# An antibody Fv against a Eubacterium DUF2187 protein

An isoleucine on a loop of the target, a DUF2187 domain-containing protein from Eubacterium, meets both chains of the starting antibody Fv. Lysine and acidic side chains lie nearby. Every structure and binding effect described here is predicted by computation, not measured.

Target sequence: MTMTEFDKLKIGDEVVLNGHCKRNAGVHCTVISIDGFNRTVDIQTVNNEPIYISCGNKTGIKTIWNTFSYQSINLA

Starting Fv: VH: QVQLKESGPGLVAPSQSLSITCTVSGFSLTKLIVHWVRQPPGKGLEWLGMMTAGGYTVYNSALKSRLSISKDNSKSQVFLKMNSLQTDDTAMYYCASNYVESDAYLEYWGQGTSVTVSS VL: DIVMTQSPSSLAMSVGQKVTMNCKSSQSVFSSNKGINYLAWYQQKPGQSPKLLIYFASTRYSGVPDRFIGSGSGTDFTLTISSVEAEDLADYFCQQYYRLPLTFGGGTKVEIK

Predicted structure:
């Protein structure tokens, strides 16, 4: 999302992971907290859908919550 | 003009399940975030979780294994289910809401429904 | 989780006196890029549900009398009742909405003597 879109986010908003990490692309998430200074969000995936902890990680480790920059998410 | 009203069983035996219904009127449930909050007698407020406008949930991690929140937009109702009740789950249970366009300060509250868990 | 701590736990005042109560968060609830404190205050009269008084630390909710004054920033917040009235007999709670889970202070009980 753009910086302007990010600056309008609130906790409880729904976002979707974009194609920056194609392994996680299209996963819907709920905003848990917002770091306005770094423009990052903590998220929890909807319905506990598992996501990879990093884009380059080949170990297959998955989680249902992580931190993403505004560049990695879109409005749902 | 958003109005919330909780309806619950009143008395529940230990180890049984609690089901509470929050009926919303005066505004579309599709544009509200609905929260569940409880208050033990003479004590403070504990947030249990929420239902997003899009139909997803976030739970208080301390209670997550026992909680389920769902909604029916056509009936304008939000449901709380809690399993494995114990006597310390005795509390007033509230639903509260904020507009999806607002931050999570709780603008509207139901009257609450009293739940007693007795052995 | 952000822990909210209120003080005092209770107080008693005569009508017309100034009431001051404090709320402290375990971490900052201030957004520097928005210039906003994510802090609300609620009033709960005996036998009633909570009622929103103040949001964004200092903005009075619609219909809330001017005697209710919210102040502070970051981690330290104050609710002041400039001249307390008999109808202000209640428990008062702060709440943060900076992050989930939403968390409340333990409350300040205000009694009128």
């Amino acid at each position: 999302m753009t910086m302007t879109e990010f600056d309008k986010l609130k906790i409880g908003d729904e976002v979707v992971l974009n194609g920056h990490c194609k392994r996680n692309a299209g996963v819907h998430c709920t905003v848990i907290s917002i770091d306005g200074f770094n423009r990052t969000v903590d998220i929890q995936t909807v319905n506990n859908e598992p996501i990879y902890i990093s884009c380059g990680n080949k170990t297959g480790i998955k989680t249902i919550w992580n931190t993403f920059s505004y560049q990695s998410i879109n409005l749902a | 003009q958003v109005q919330l009203k909780e309806s619950g069983p009143g008395l529940v035996a230990p180890s049984q399940s609690l089901s509470i219904t929050c009926t919303v009127s005066g505004f579309s449930l599709t544009k509200l975030i609905v929260h569940w909050v409880r208050q033990p007698p003479g004590k403070g407020l504990e947030w249990l979780g929420m239902m997003t406008a899009g139909g997803y949930t976030v739970y208080n991690s301390a209670l997550k294994s026992r909680l389920s929140i769902s909604k029916d937009n056509s009936k304008s109702q939000v449901f709380l289910k809690m399993n494995s009740l114990q006597t310390d789950d005795t509390a007033m249970y509230y639903c509260a809401s904020n507009y999806v366009e607002s931050d999570a300060y709780l603008e509207y509250w139901g009257q609450g429904t009293s739940v007693t868990v007795s052995s | 989780d952000i822990v909210m701590t209120q003080s005092p736990s209770s107080l008693a005042m005569s009508v017309g006196q100034k009431v001051t109560m404090n709320c402290k968060s375990s971490q900052s609830v201030f957004s520097s890029n928005k210039g906003i404190n994510y802090l609300a205050w609620y009033q709960q009269k005996p036998g009633q549900s909570p009622k929103l008084l103040i949001y964004f630390a200092s903005t009075r909710y619609s219909g809330v009398p001017d005697r209710f004054i919210g102040s502070g920033s970051g981690t330290d917040f104050t609710l002041t009742i400039s001249s307390v009235e008999a109808e202000d007999l209640a428990d008062y709670f702060c709440q943060q909405y900076y992050r989930l889970p939403l968390t409340f202070g333990g409350g300040t009980k205000v009694e009128i003597k």

Numbering is sequential along each chain. Binder residues are marked VH or VL, and unmarked residues belong to the target. Each trial modifies the reference, the best design so far, and is compared with it.

## CDR-H2 and the light-chain loops

Trial 1. VH Y56 packs against E14, V46 and N47, and VL K34 hydrogen-bonds to the backbone of D7 and L9. VL Y98 and L102 graze I11. What follows from VH Y56R with VL K34D/Y98F/L102Y?

Result: Predicted binding is far weaker, with no reliable pose. An aspartate beside acidic D7 may be repelled, but no substitution is isolated.

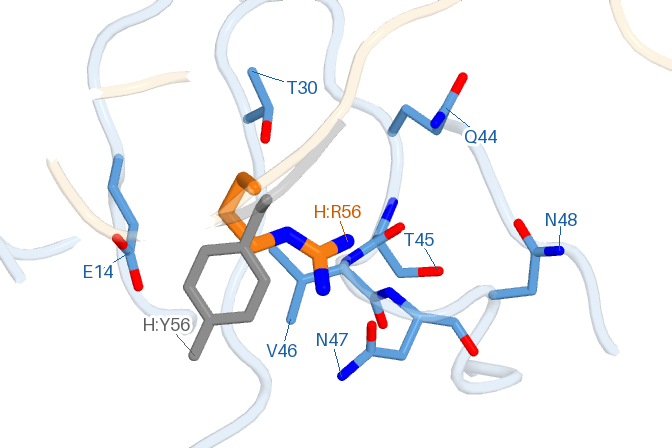
VH Y56R on the reference pose near E14, V46 and N47, with the old side chain gray, the new one orange and target residues blue. These views use one predicted model apiece and draw its polar contacts as dashes; the text goes by what most predictions agree on, which may be fewer bonds.

Trial 2. VH I33 brushes G12, VH G54 brushes E14, and VH Y56 rests on E14, V46 and N47. VL R99 lies against S33 and forms a salt bridge with D42. How does VH I33N/G54R/Y56W with VL R99L fare?

Result: It is a poorer predicted binder, and its placement is uncertain. Two bulkier side chains might crowd CDR-H2, while leucine cannot pair with D42.

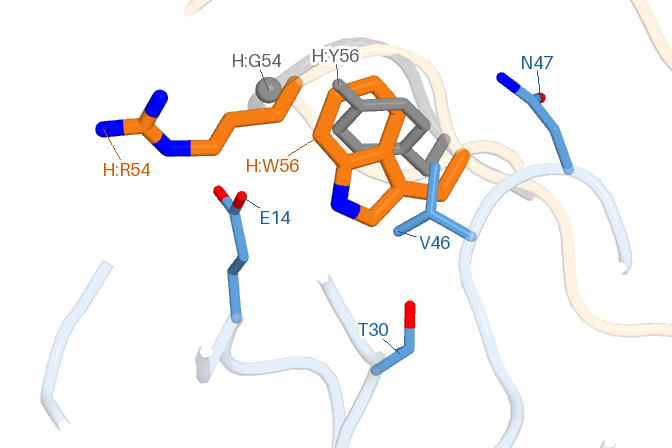
VH G54R/Y56W beside E14, T30, V46 and N47.

Trial 3. VL R99 contacts S33 and pairs with D42. What does VL R99K do alone?

Result: Predicted binding is about the same, and the reference stays. Lysine still packs on S33, but the salt bridge disappears, as does the packing of VL K34 on D7. The bridge therefore seems dispensable.

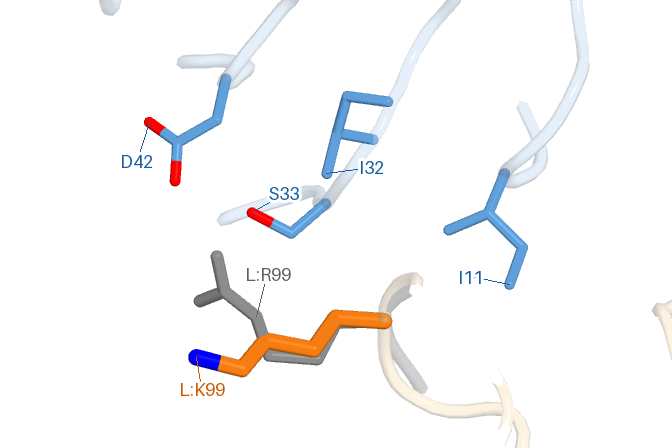
VL R99K with I32, S33 and D42.

Trial 4. VH G54, which has no side chain, only skims E14. What is the effect of VH G54K?

Result: The substitution is predicted to stabilize the complex and enters the reference. Lysine lightly touches E14 and the terminal A76, and VL Y98 gains a hydrogen bond to the I34 backbone. Positive charge near acidic E14 plausibly helps, although arginine here did not rescue the combination in trial 2.

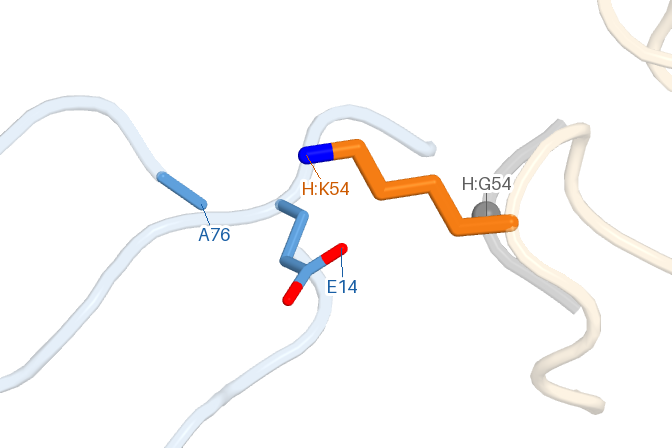
VH G54K next to E14 and A76.

## Around K10, I11 and D7

Trial 5. VH E101 grazes K10, VL Y98 bonds to the I34 backbone, and VL L102 grazes I11. What happens with VH E101L and VL Y98F/L102E?

Result: The predicted effect is negative. Phenylalanine lacks the hydroxyl for that bond and only brushes I11 and I32 through I34; the other two positions keep their faint contacts. The lost bond or a charge beside nonpolar I11 could be responsible.

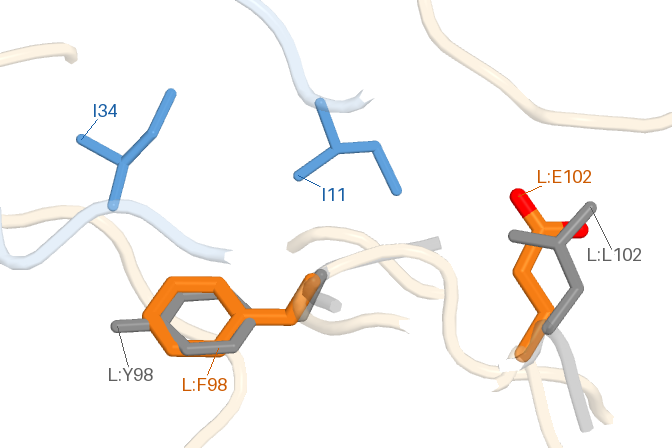
VL Y98F/L102E near I11 and I34.

Trial 6. VH Y56 covers E14 and V46, and the VH V100 backbone bonds to K10. VH E101 skims K10, and VL L102 skims I11. How does VH Y56E/V100F/E101D with VL L102K compare?

Result: This is a much poorer predicted binder, lacking a dependable pose. Glutamate facing E14 would bring like charges together, one possible cause among several.

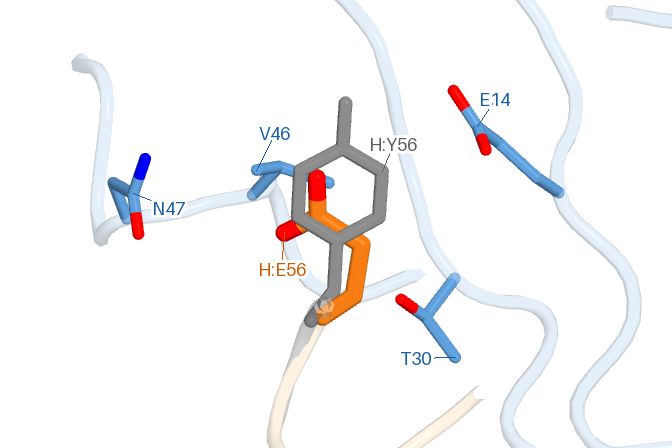
VH Y56E on the reference pose, with E14, T30 and V46.

Trial 7. VL R99 now hydrogen-bonds to S33 as well as pairing with D42, while VL L102 lies at the edge of I11. What comes of VL R99Y/L102F?

Result: The pair is predicted to destabilize the complex greatly, and no convincing pose emerges. Since lysine is tolerated at VL 99, the bulk of the new rings is a likelier cause than the lost bridge.

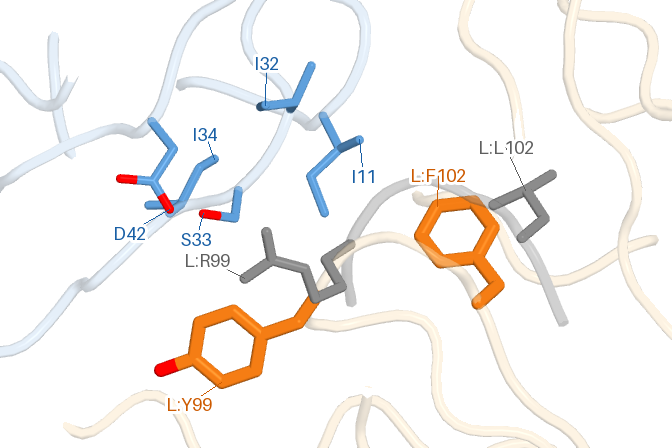
VL R99Y/L102F beside I11, S33 and D42.

Trial 8. VL N33 bonds to D7 and packs on G36, and VL K34 contacts D7 and the L9 backbone. VL R99 engages S33 and D42, and VL L102 brushes I11. What does VL N33H/K34N/R99S/L102F do?

Result: Predicted binding is much weaker, and the Fv cannot be placed with confidence. Both CDR-L1 partners of D7 change and two positive charges vanish, which may suit this acidic surface badly.

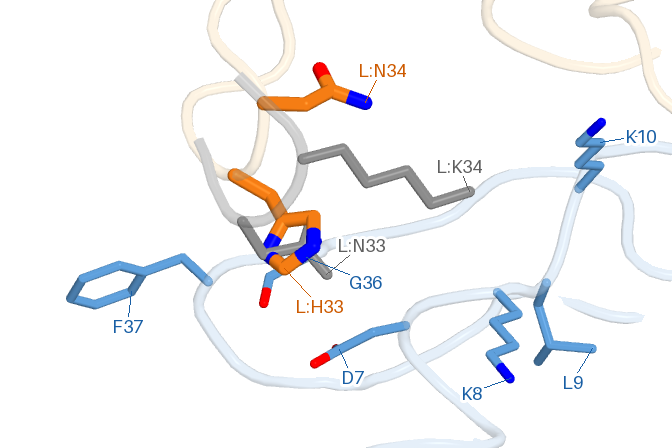
VL N33H/K34N near D7, L9 and G36.

Trial 9. VH T52 skims G12, VH V58 packs against T30 and I32, and VL N33 sits between D7 and G36. How does VH T52E/V58T with VL N33Y perform?

Result: It is far inferior by the score, without a trustworthy pose. Each substitution is suspect: glutamate adds negative charge near E14, threonine makes a nonpolar contact more polar, and tyrosine may not fit against G36.

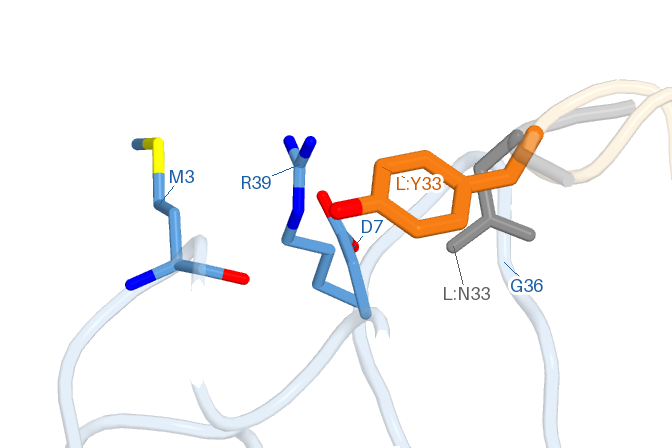
VL N33Y on the reference pose, with D7, G36 and R39.

Trial 10. VH A104 packs on I11, which VL L102 touches lightly. What is the effect of VH A104Q with VL L102R?

Result: The predicted effect is strongly negative, and the pose is unresolved. Both replacements are long and polar, probably a poor match for a hydrophobic side chain shared between the two chains.

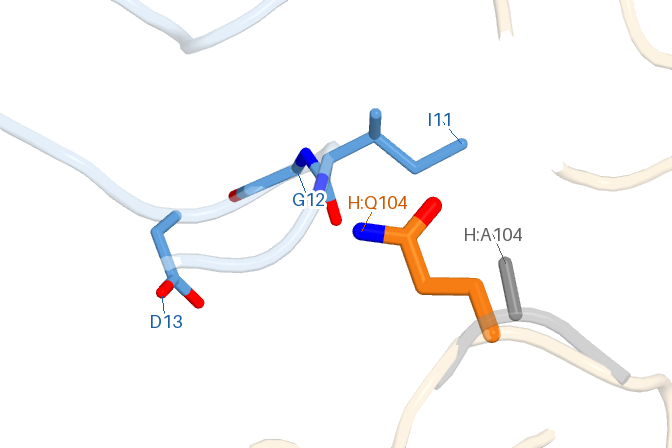
VH A104Q on the reference pose, with I11, G12 and D13.

## The strands and the G12 backbone

Trial 11. VH Y56 lies over E14 and V46, and VL R99 interacts with S33 and D42. What follows from VH Y56L with VL R99Q?

Result: Predicted binding is essentially unchanged, so the reference stays. Leucine covers E14, V46 and also T30, while glutamine packs on S33 without the hydrogen bond or salt bridge. Packing may matter more at these positions than the ring or the charge.

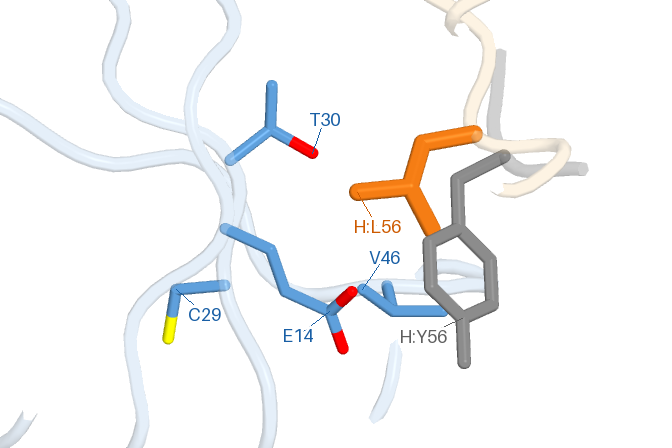
VH Y56L against E14, T30 and V46.

Trial 12. VH I33 has no steady contact, the VH V100 backbone bonds to K10, and VH S102 grazes K10. VL K34 contacts D7 and the L9 backbone. How does VH I33Y/V100K/S102R with VL K34R fare?

Result: It is a better predicted binder and becomes the reference. VH Y33 packs on G12 and bonds to its backbone, and VL S32 gains a bond to the F37 backbone. VH K100 and R102 keep their predecessors' contacts, while VL R34 only brushes D7, L9 and K10. Glycine leaves its backbone accessible to a long side chain, so the tyrosine is an appealing explanation, though it is not tested alone.

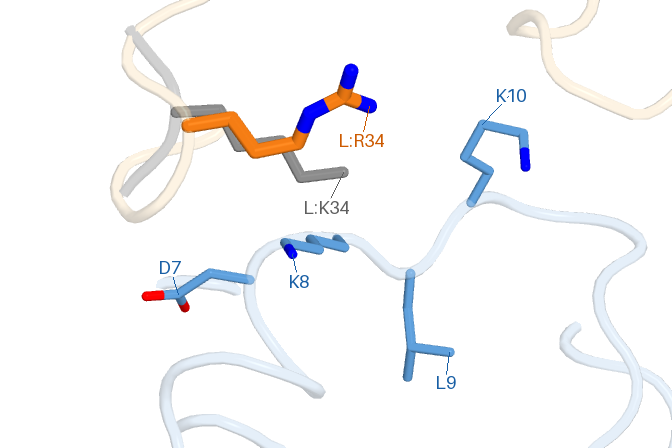
VL K34R beside D7, L9 and K10.

Trial 13. VL Y38 skims L9. VL L100 packs on I11 and I32 and forms a backbone-to-backbone hydrogen bond with I32. What does VL Y38H/L100F do?

Result: Predicted binding is far weaker, and no pose is credible. A rigid ring may fit poorly between the isoleucines and disrupt the backbone pairing, though the histidine could also contribute.

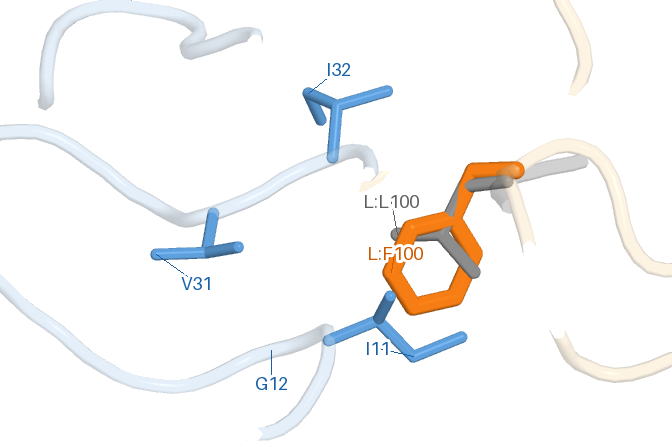
VL L100F on the reference pose, with I11, G12 and I32.

## The CDR3 loops and their neighbors

Trial 14. VH N98 makes no steady target contact, VL Y97 grazes I11, and VL R99 engages S33 and D42. What happens with VH N98M and VL Y97F/R99K?

Result: The set is predicted to stabilize the complex and is carried forward. VH M98 and VL F97 add no contacts, and VL K99 keeps only the packing on S33. Elsewhere, VH M50 gains packing on G12, VH T52 packs on E14, and the VH A53 backbone bonds to E14. Lost are a salt bridge from VH K54 to E14 and the bonds from VH K100 to K10 and VL S32 to F37. Because VL R99K alone was neutral earlier, the other substitutions may help by resettling the loops.

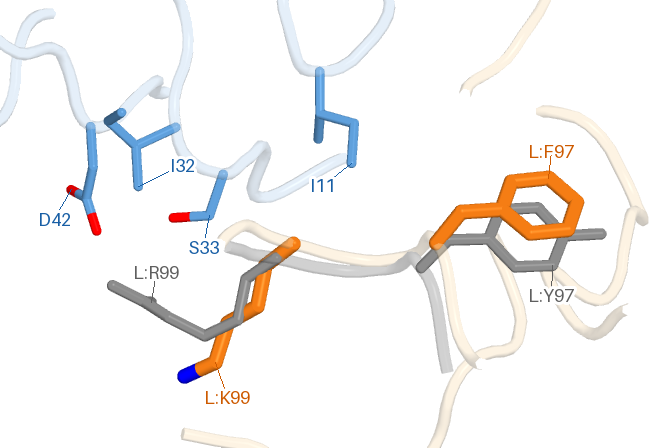
VL Y97F/R99K near I11, S33 and D42.

Trial 15. VH E101 lightly touches K10, and VL S31 has no lasting target contact. How does VH E101D with VL S31A compare?

Result: Predicted binding is stronger, and both substitutions join the reference. Aspartate still only grazes K10 and alanine makes no steady contact, so the contacts do not explain the gain.

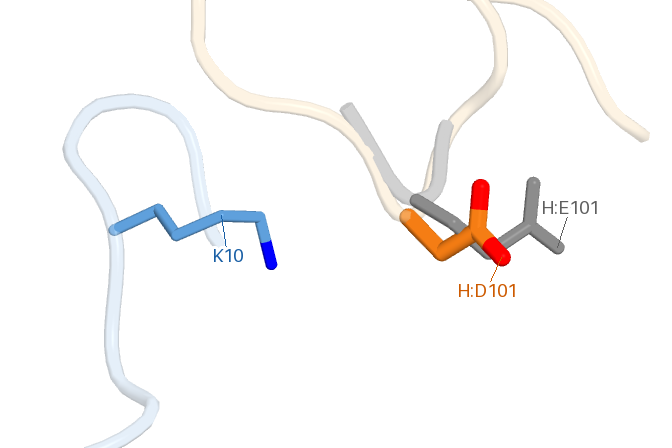
VH E101D next to K10.

Trial 16. VH R102 makes only glancing contact with K10. What is the effect of VH R102W?

Result: This single substitution is predicted to destabilize the complex severely, leaving no reliable pose. Serine and arginine both allow a pose here, so the large hydrophobic ring may crowd the site or distort CDR-H3. A faint contact does not guarantee freedom to substitute.

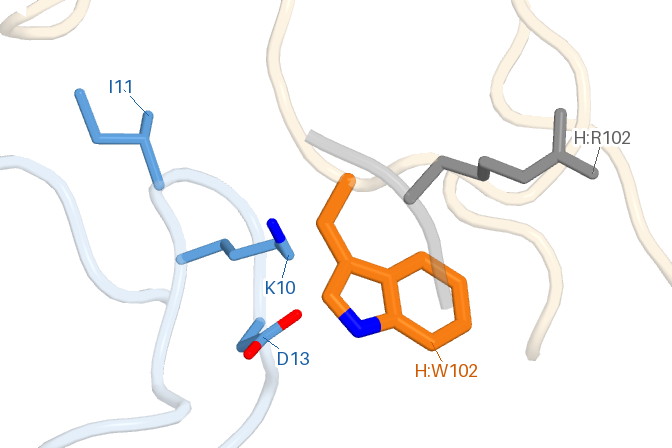
VH R102W with K10, I11 and D13.

Trial 17. VH Y33 bonds to the G12 backbone. VH Y56 now packs on E14, H28, C29 and V46 and bonds to H28. VH D101 skims K10, and VL L102 skims I11. What comes of VH Y33M/Y56P/D101G with VL L102F?

Result: The variant is a far poorer predicted binder, with an uncertain pose. Both tyrosine hydroxyls are removed, and proline and glycine may reshape their loops.

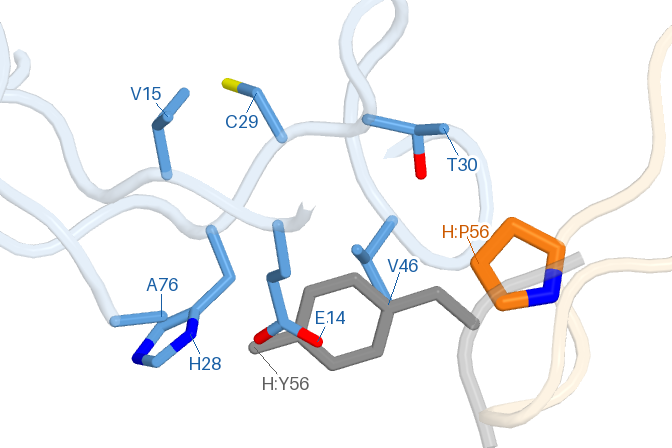
VH Y56P beside E14, H28, C29 and V46.

Trial 18. VH K54 packs on E14 and A76, and its backbone bonds to E14. VH R102 brushes K10, VH D103 packs on K10, and VL R34 rests on D7. How does VH K54R/R102G/D103P with VL R34I perform?

Result: The predicted effect is strongly negative, and no dependable pose remains. Charges complementary to K10 and D7 are removed and the CDR-H3 backbone may shift, so the arginine cannot be singled out.

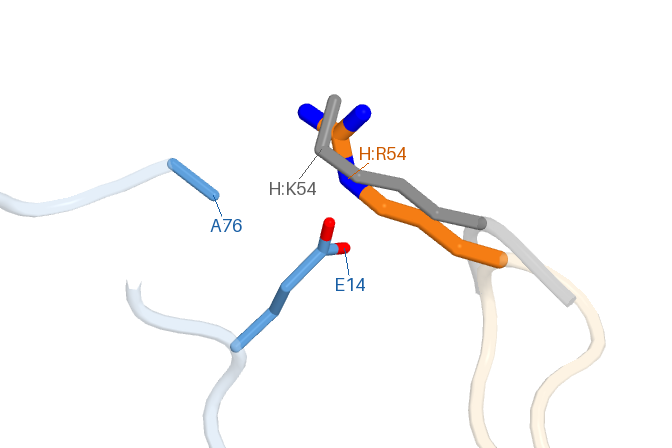
VH K54R near E14 and A76.

## What the target wants from a binder

The best design comes from trial 15. It carries VH I33Y/G54K/N98M/V100K/E101D/S102R and VL S31A/K34R/Y97F/R99K, has a confidently modelled interface, and is a far better predicted binder than the start.

Final Fv: VH: QVQLKESGPGLVAPSQSLSITCTVSGFSLTKLYVHWVRQPPGKGLEWLGMMTAKGYTVYNSALKSRLSISKDNSKSQVFLKMNSLQTDDTAMYYCASMYKDRDAYLEYWGQGTSVTVSS VL: DIVMTQSPSSLAMSVGQKVTMNCKSSQSVFASNRGINYLAWYQQKPGQSPKLLIYFASTRYSGVPDRFIGSGSGTDFTLTISSVEAEDLADYFCQQFYKLPLTFGGGTKVEIK

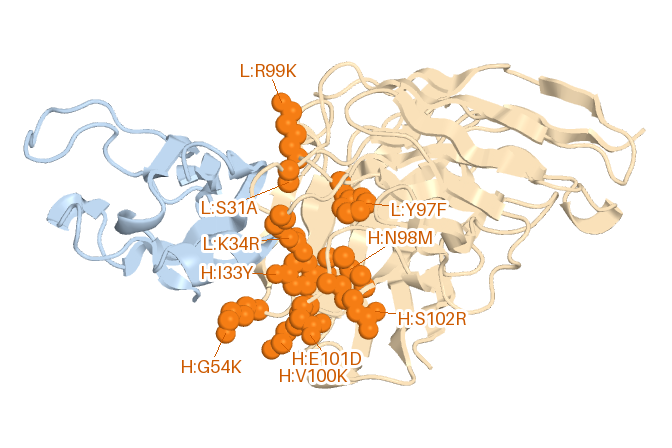
The final complex, with the target pale blue, the binder pale orange and side chains that differ from the start as orange spheres.

The predictions favor a compact nonpolar center, with VH A104 and VL L100 on I11, and VL L100 and VH V58 on I32. Beside it, VH Y33 and M50 cover G12, the tyrosine bonding to its backbone.

Around E14, they favor hydrogen bonds from VH 52 to 54, lysine at VH 54 (the only gain traced to one substitution), and tyrosine or possibly leucine at VH 56. D7 is matched by VL N33 and a basic residue at VL 34, and K10 by VH D103. VL 99 packs on S33 as arginine, lysine or glutamine, with no apparent need for the D42 salt bridge.

The predictions disfavor tryptophan at VH 102. Less certainly, since these changes come in combinations, they argue against acidic residues facing D7 or E14, large or polar replacements around I11, including at VL 102, and new prolines or glycines in the contacting heavy-chain loops.